Designing a minibinder against Cas2

The target is the CRISPR-associated endoribonuclease Cas2 from the Patescibacteria group.

Target sequence: MALGLAAHSPRRRRRVFKNIPLEFNKIDRRVLQRIIREFHRDRLVDFKEDGDNGVRIILTEQGVKKALRYNIDAIFIEEPKKWDGKWRIVVFDIPEKMKKAREALRDKLRKLGFYQLQKSVFVFPFACHDEINFIVEFFELRSNVRIMTVLDITNEAELKLHFGLS

Starting binder: MEDYVRIRRDGNRLTIDQLVSIDLAEAREQLMEVLSSIVSRGLENFGGPNFEVDILITYLPSDDPDFARLRFDAEIKKKQ

Predicted complex (target, then binder):
Amino acid sequence: MALGLAAHSPRRRRRVFKNIPLEFNKIDRRVLQRIIREFHRDRLVDFKEDGDNGVRIILTEQGVKKALRYNIDAIFIEEPKKWDGKWRIVVFDIPEKMKKAREALRDKLRKLGFYQLQKSVFVFPFACHDEINFIVEFFELRSNVRIMTVLDITNEAELKLHFGLS
Amino acid sequence: MEDYVRIRRDGNRLTIDQLVSIDLAEAREQLMEVLSSIVSRGLENFGGPNFEVDILITYLPSDDPDFARLRFDAEIKKKQ
């Protein structure tokens, strides 16, 4: 899974609506235009109207970052039905000049449920390469972070207890 | 009527068809989700967040007055 959200369409409980069964081609453009105007006010997009059948937008740098941040905040790691008996280790060496990105990476790993073995060494029992790669690419830390899958680790009993594994 | 999201990918181009609620709060969230899907493709393609996204949003016919059917045609380009 590359991005946690990219392969799945949202499914929502269908709202109960008034029955207007034959209103083809009615388009409520006011909602879209309102939202695009809000995004423009917030400096997330620049827009250019392409006539009555649509609108063209260009995402600003801020707009790209905000949309990527939305995905970062929604990342989750799927727990498999059966543990494969392997550990995933994230290890990094991030220089002090990138302290903010380093701290953000630590915070995200903790929120995802990683166990911190050392300052810059985190372990997790489930497959998560795609999720971690997305986070690392967002923070532009590819050259500073390694992801490993290992067959066993010393003091494994402590980790199994922490993650509730048998 | 069937609600759906369809995604077609061709390199740095993306087409997404989606039903978007006419309720402002739901529509805003749905549009951010679409934008997020598009920029995630850009991150995959270029290995970092430094890219531009050009999106043409087209209104498609809809048979449900509580939803707009939208097509998002996105082009993702490396920032120079």

Every structure and outcome here comes from prediction, and none has been measured.

1. The first candidate puts histidine in place of the binder's Ser40, isoleucine for Tyr59, leucine for Ser62 and isoleucine for Phe67, and is predicted to be neutral. Helix position 40 trades a hydrogen bond to target Asn71 for contact with target Leu68. On the strand, Ile59 keeps the backbone hydrogen bond to target Asn53 and still meets Arg29 and Leu32, so the ring seems dispensable. The starting design remains the incumbent.

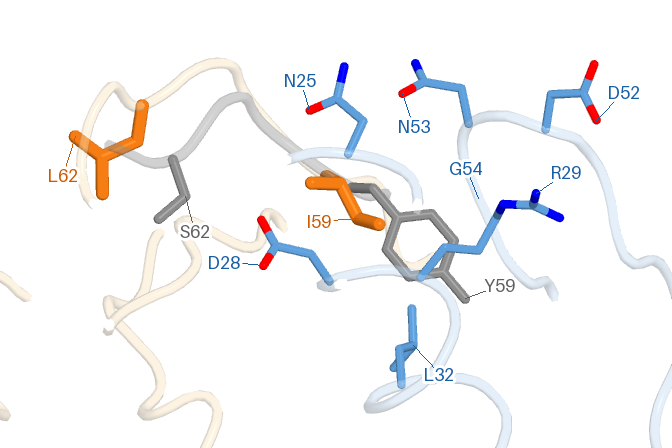
Isoleucine for Tyr59 and leucine for Ser62 near target Arg29, Leu32 and Asn53, with old side chains gray, new ones orange and target residues blue. In every panel, a dashed line is a polar contact in that particular model; the text follows the consensus of the predictions, so the two can differ.

2. With aspartate in place of both Glu26 and Glu33, and valine for Leu35, the candidate ranks level with the incumbent. Asp33 still hydrogen-bonds to target Tyr70, though it no longer lies against it. As the binder resettles, Val35 trades target Phe39 for Leu59, one greasy partner for another. Nothing is kept.

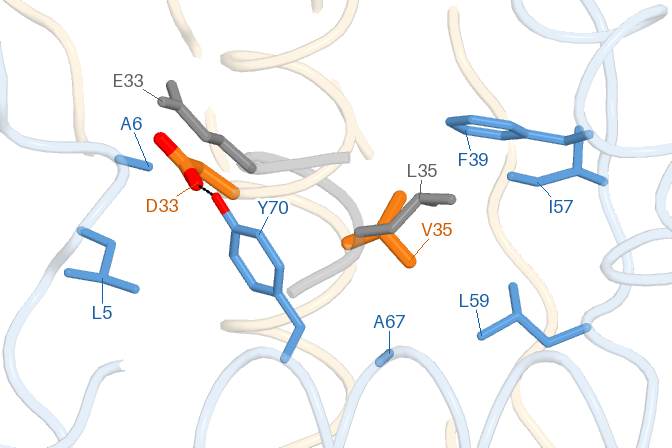
Aspartate for Glu33 and valine for Leu35, with target Phe39, Leu59 and Tyr70.

3. Isoleucine replaces both Val5 and Leu70, alanine replaces Ile55, and the score is essentially unmoved. Ala55 retains both the contact and the backbone pairing with target Ile57, suggesting that the main chain does much of the work here. Ile70 still meets target Leu32, and position 5 stays clear. The incumbent stands.

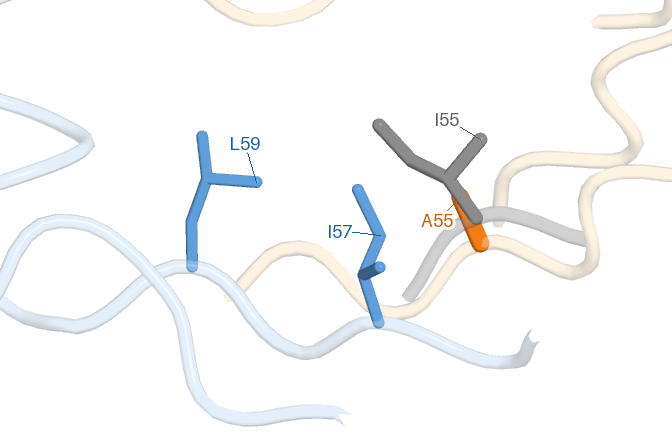
Alanine for Ile55, beside target Ile57 and Leu59.

4. Tryptophan in place of Asp23, histidine for Leu31 and leucine for Tyr59 rank far worse, with no reliable placement of the binder. Leu31 lies against target Leu32 and Ile35 in the incumbent, and a polar imidazole probably suits that patch poorly. Position 59 has already accepted an aliphatic residue and Asp23 has no lasting target contact, so I suspect the histidine, though it is not tested alone.

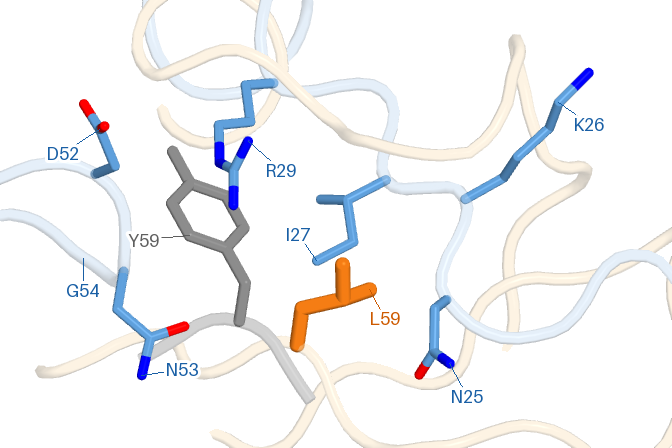
Leucine for Tyr59, overlaid on the incumbent's pose, near target Arg29, Asn53 and Gly54.

5. Next come aspartate for Glu29, lysine for Ile57, and arginine for both Ser62 and Asp64. The set is computed to be strongly unfavorable, and yields no trustworthy complex. The binder's Ile57 normally rests against target Leu32 and Val55 while pairing with the Val55 backbone. Burying a charge there is the likeliest problem, since the other three positions have little or no target contact.

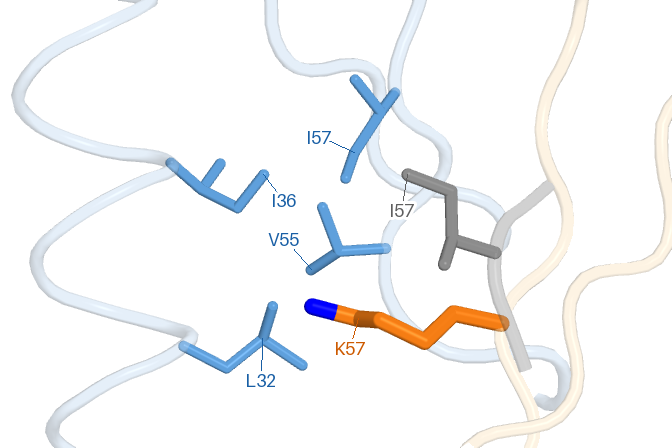
Lysine for Ile57, among target Leu32, Ile36, Val55 and Ile57.

6. Arginine in place of both Asp23 and Val39, asparagine for Asp54 and threonine for Ile57 prove far inferior by the score. No convincing pose emerges, and there are several plausible causes. Arginine brings bulk and charge to where Val39 meets target Val64, Ala67 and Leu68. Asparagine cannot make the salt bridge from Asp54 to target Arg56. Threonine keeps isoleucine's branching but puts a hydroxyl in a nonpolar site.

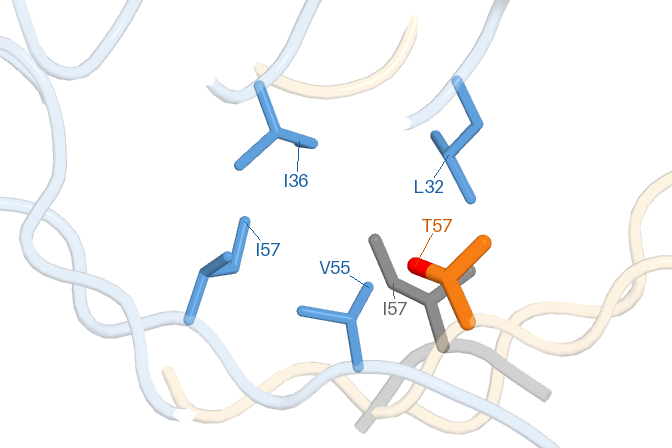
Threonine for Ile57, superimposed on the incumbent's pose, with target Leu32 and Val55.

7. Valine for Leu24, glutamate for Asp54 and phenylalanine for Tyr59 are together predicted to be neutral. The longer Glu54 forms salt bridges with both Lys48 and Arg56 of the target. Val24 trades target Ile35 for Val31, while Phe59 stays against target Arg29 and Leu32 but loses the backbone bond to Asn53. Gains and losses may cancel, and the incumbent holds.

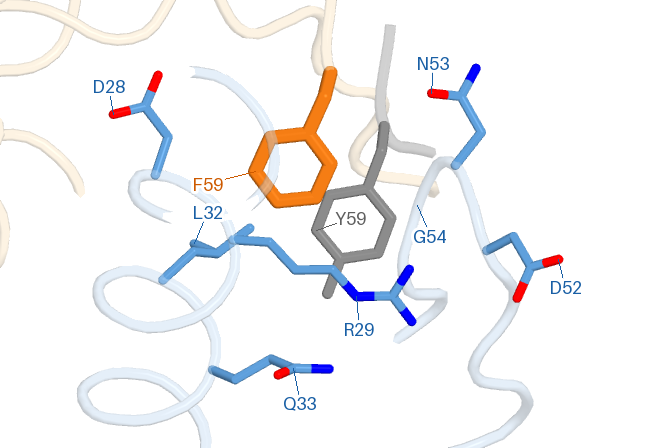
Phenylalanine for Tyr59, by target Asp28, Arg29, Leu32 and Asn53.

8. Aspartate in place of Ile57, leucine for Thr58, tryptophan for Ser62 and phenylalanine for Asp63 are predicted to be severely deleterious. The binder cannot be docked with any certainty. The last three positions only graze the target, whereas a carboxylate at 57 would have to shed water beside target Leu32 and Val55. Lysine, threonine and aspartate there all accompany a collapse, which points to a need for a hydrophobic residue, although each comes with other swaps.

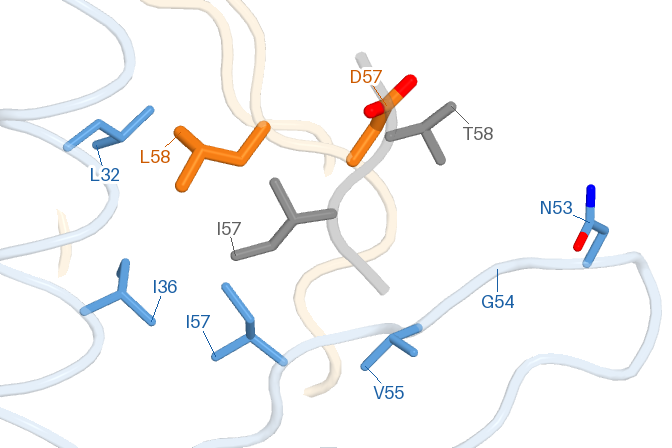
Aspartate for Ile57 and leucine for Thr58, near target Leu32, Asn53, Gly54 and Val55.

9. A candidate with methionine in place of both Leu43 and Ala68, and asparagine for Ser62, ranks better. Met43 keeps leucine's partners, target Leu68, Phe134, Glu137 and Phe138, and Asn62 only brushes target Phe24. The clearest change is on the strand, where Met68 reaches target Val31 and Leu32, which alanine did not. That added nonpolar contact may explain the gain, but the binder also moves, and the credit cannot be divided. This becomes the incumbent, carrying all three swaps.

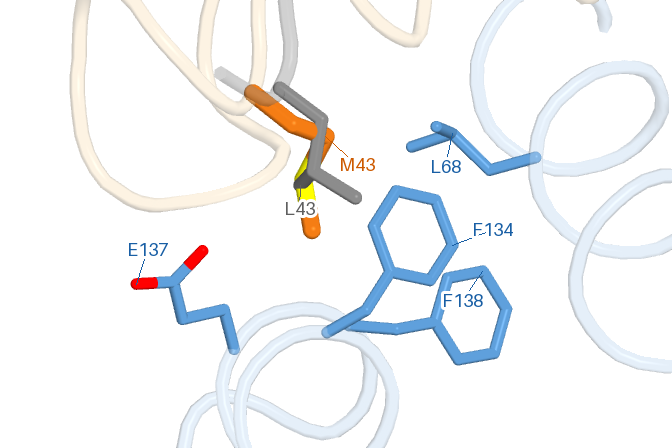
Methionine for Leu43, against target Leu68, Phe134, Glu137 and Phe138.

10. Methionine for both Leu31 and Leu35, arginine for Met32 and isoleucine for Tyr59 leave the ranking about where it is. Met31 holds target Ile35 and Phe39 but lets go of Leu32. Arg32 keeps only target Tyr70, and Met35 makes glancing contacts. Ile59 again preserves the backbone bond to target Asn53. New contacts elsewhere, including binder Phe51 against target Leu68, may offset the thinner helix packing. None of these swaps is retained.

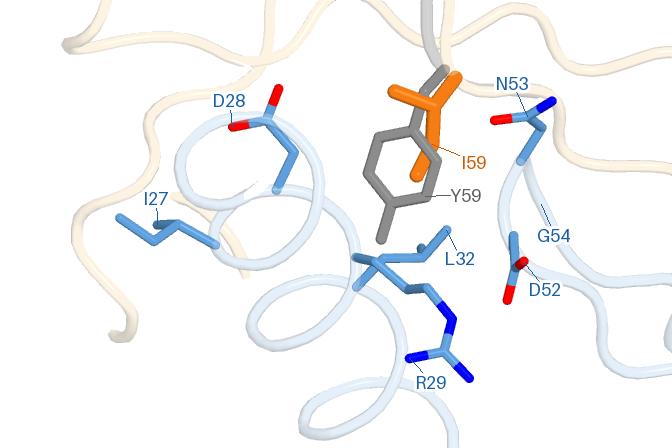
Isoleucine for Tyr59, with target Asp28, Arg29, Leu32 and Asn53.

11. Alanine in place of Glu2, leucine for Ser36, isoleucine for Phe51 and methionine for Phe67 are computed to make no real difference. Leu36 gives up serine's hydrogen bond to the backbone of target Ala67, but lies against Ala67 and Tyr70 and keeps its own backbone bond to Asn71. Packing apparently can substitute for that polar contact. Ile51 still meets target Val64, and the other two new residues stay off the target. The incumbent is unchanged.

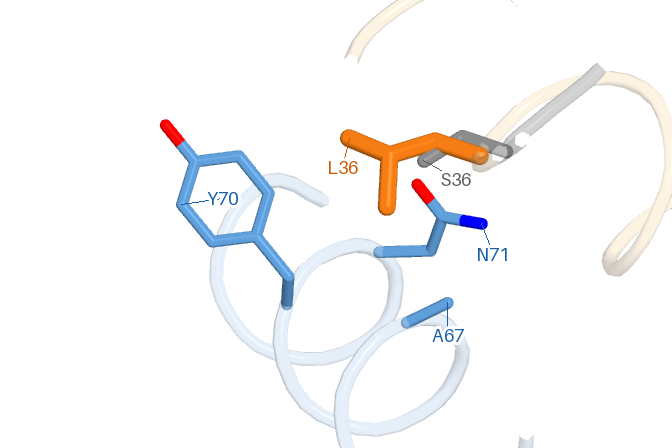
Leucine for Ser36, beside target Ala67, Tyr70 and Asn71.

12. Glutamate for Tyr4, phenylalanine for Leu31, alanine for Val39 and tyrosine for Phe67 are superior by the score. Phe31 meets the same target residues as leucine, Leu32, Ile35 and Phe39, and its ring may fill that patch more fully. Ala39 keeps only target Leu68, and its small size may let the helix settle closer. Binder Glu52 and Asp54 also pick up target Ile58, while Glu4 and Tyr67 make little or no contact. No swap is isolated, and all four pass into the new incumbent.

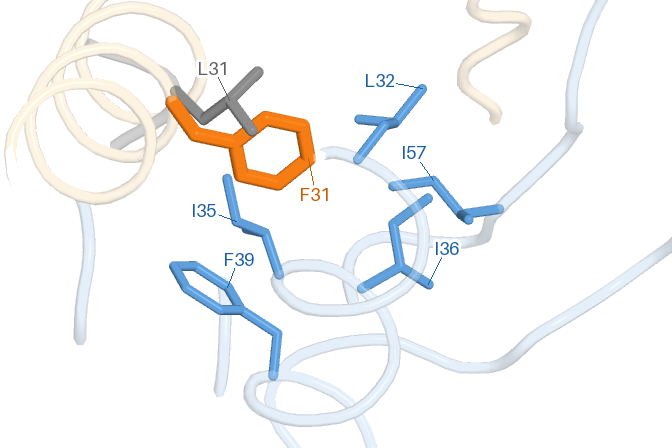
Phenylalanine for Leu31, among target Leu32, Ile35 and Phe39.

13. With arginine in place of both Leu24 and Pro65, lysine for Leu56 and histidine for Met68, the prediction is neutral. Arg24 loses target Ile35 and sits near the like charge of Arg34. Lys56 only skims target Arg56, and Arg65 leaves target Phe24. His68 loses target Val31 but hydrogen-bonds to the backbone of Asp28. The contacts do not fully explain why this costs so little. The incumbent stays.

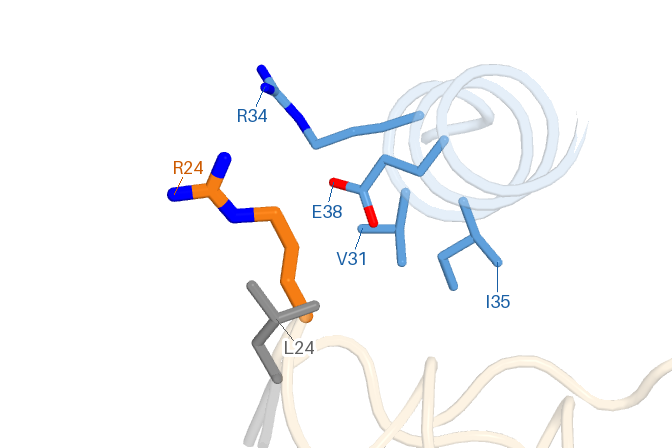
Arginine for Leu24, near target Val31, Arg34, Ile35 and Glu38.

14. Arginine for Glu29, aspartate for Ser36, phenylalanine for Met68 and histidine for Lys79 rank worse. Asp36 hydrogen-bonds to target Asn71 but loses both the packing and the backbone partner that serine has in target Ala67. Since leucine is tolerated here, the trouble may be a negative charge near that backbone's carbonyl. Phe68 and His79 keep their predecessors' partners, and Arg29 makes no lasting contact. The swaps are dropped.

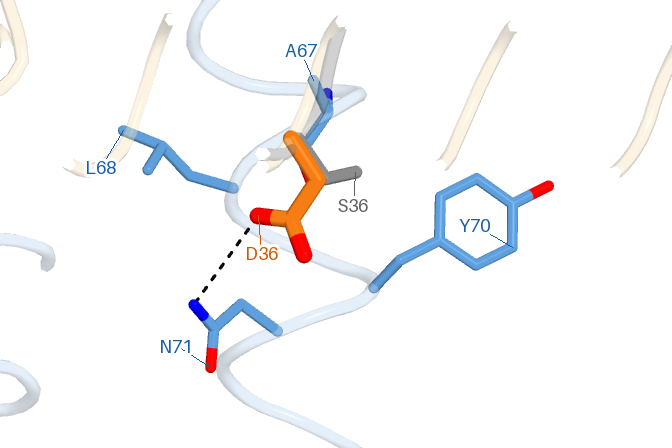
Aspartate for Ser36, with target Ala67, Leu68, Tyr70 and Asn71.

15. Methionine in place of Ile22, glycine for Met43, phenylalanine for Leu56 and arginine for Met68 are computed to be unfavorable. Gly43 abandons target Leu68, Phe134, Glu137 and Phe138, and glycine also tends to weaken a helix. Arg68 loses target Val31 and only grazes Ile27 and Asp28. Met22 settles against target Val31 and Phe56 spreads over target Gly54, Val55 and Arg56, but these gains apparently do not compensate.

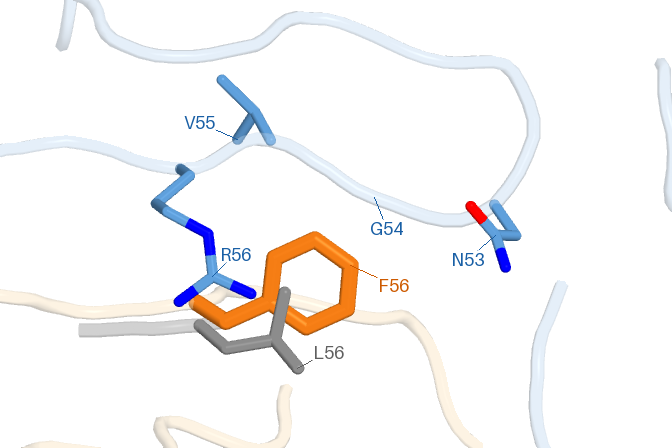
Phenylalanine for Leu56, along target Gly54, Val55 and Arg56.

The best design overall is candidate 12, which ranks better than the start and has a confidently predicted interface. It carries Met43, Asn62 and Met68 from candidate 9, together with Glu4, Phe31, Ala39 and Tyr67.

Final binder: MEDEVRIRRDGNRLTIDQLVSIDLAEAREQFMEVLSSIASRGMENFGGPNFEVDILITYLPNDDPDYMRLRFDAEIKKKQ

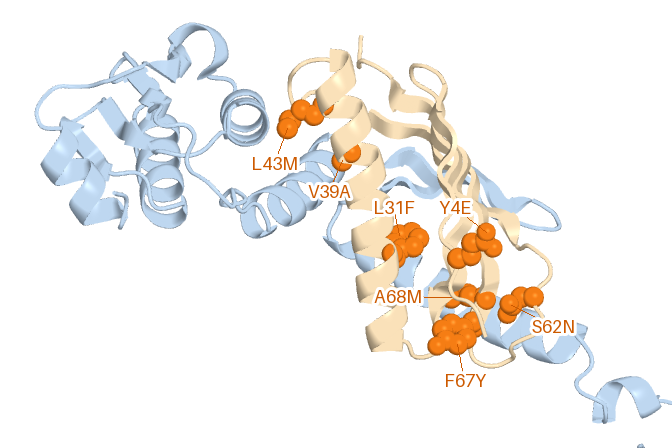
The final complex, with the target pale blue, the binder pale orange and side chains that differ from the start as orange spheres.

The predictions favor a binder that pairs a strand with the target's backbone and lays a largely hydrophobic helix face alongside. Binder positions 53, 55, 57 and 59 pair with target Leu59, Ile57, Val55 and Asn53. Position 57 appears to need a hydrophobic side chain, whereas 55 accepts alanine and 59 accepts isoleucine or phenylalanine. An acid at 54 complements target Lys48 and Arg56.

On the helix, the models favor a large hydrophobe at 31 against target Leu32, Ile35 and Phe39, serine or leucine at 36, a small nonpolar residue at 39, and methionine or leucine at 43 against target Leu68, Phe134 and Phe138. Methionine at 68 extends the contact to target Val31. As inferences from combined swaps, they argue against polar or charged residues at 57, histidine at 31, aspartate at 36, arginine at 39 and glycine at 43.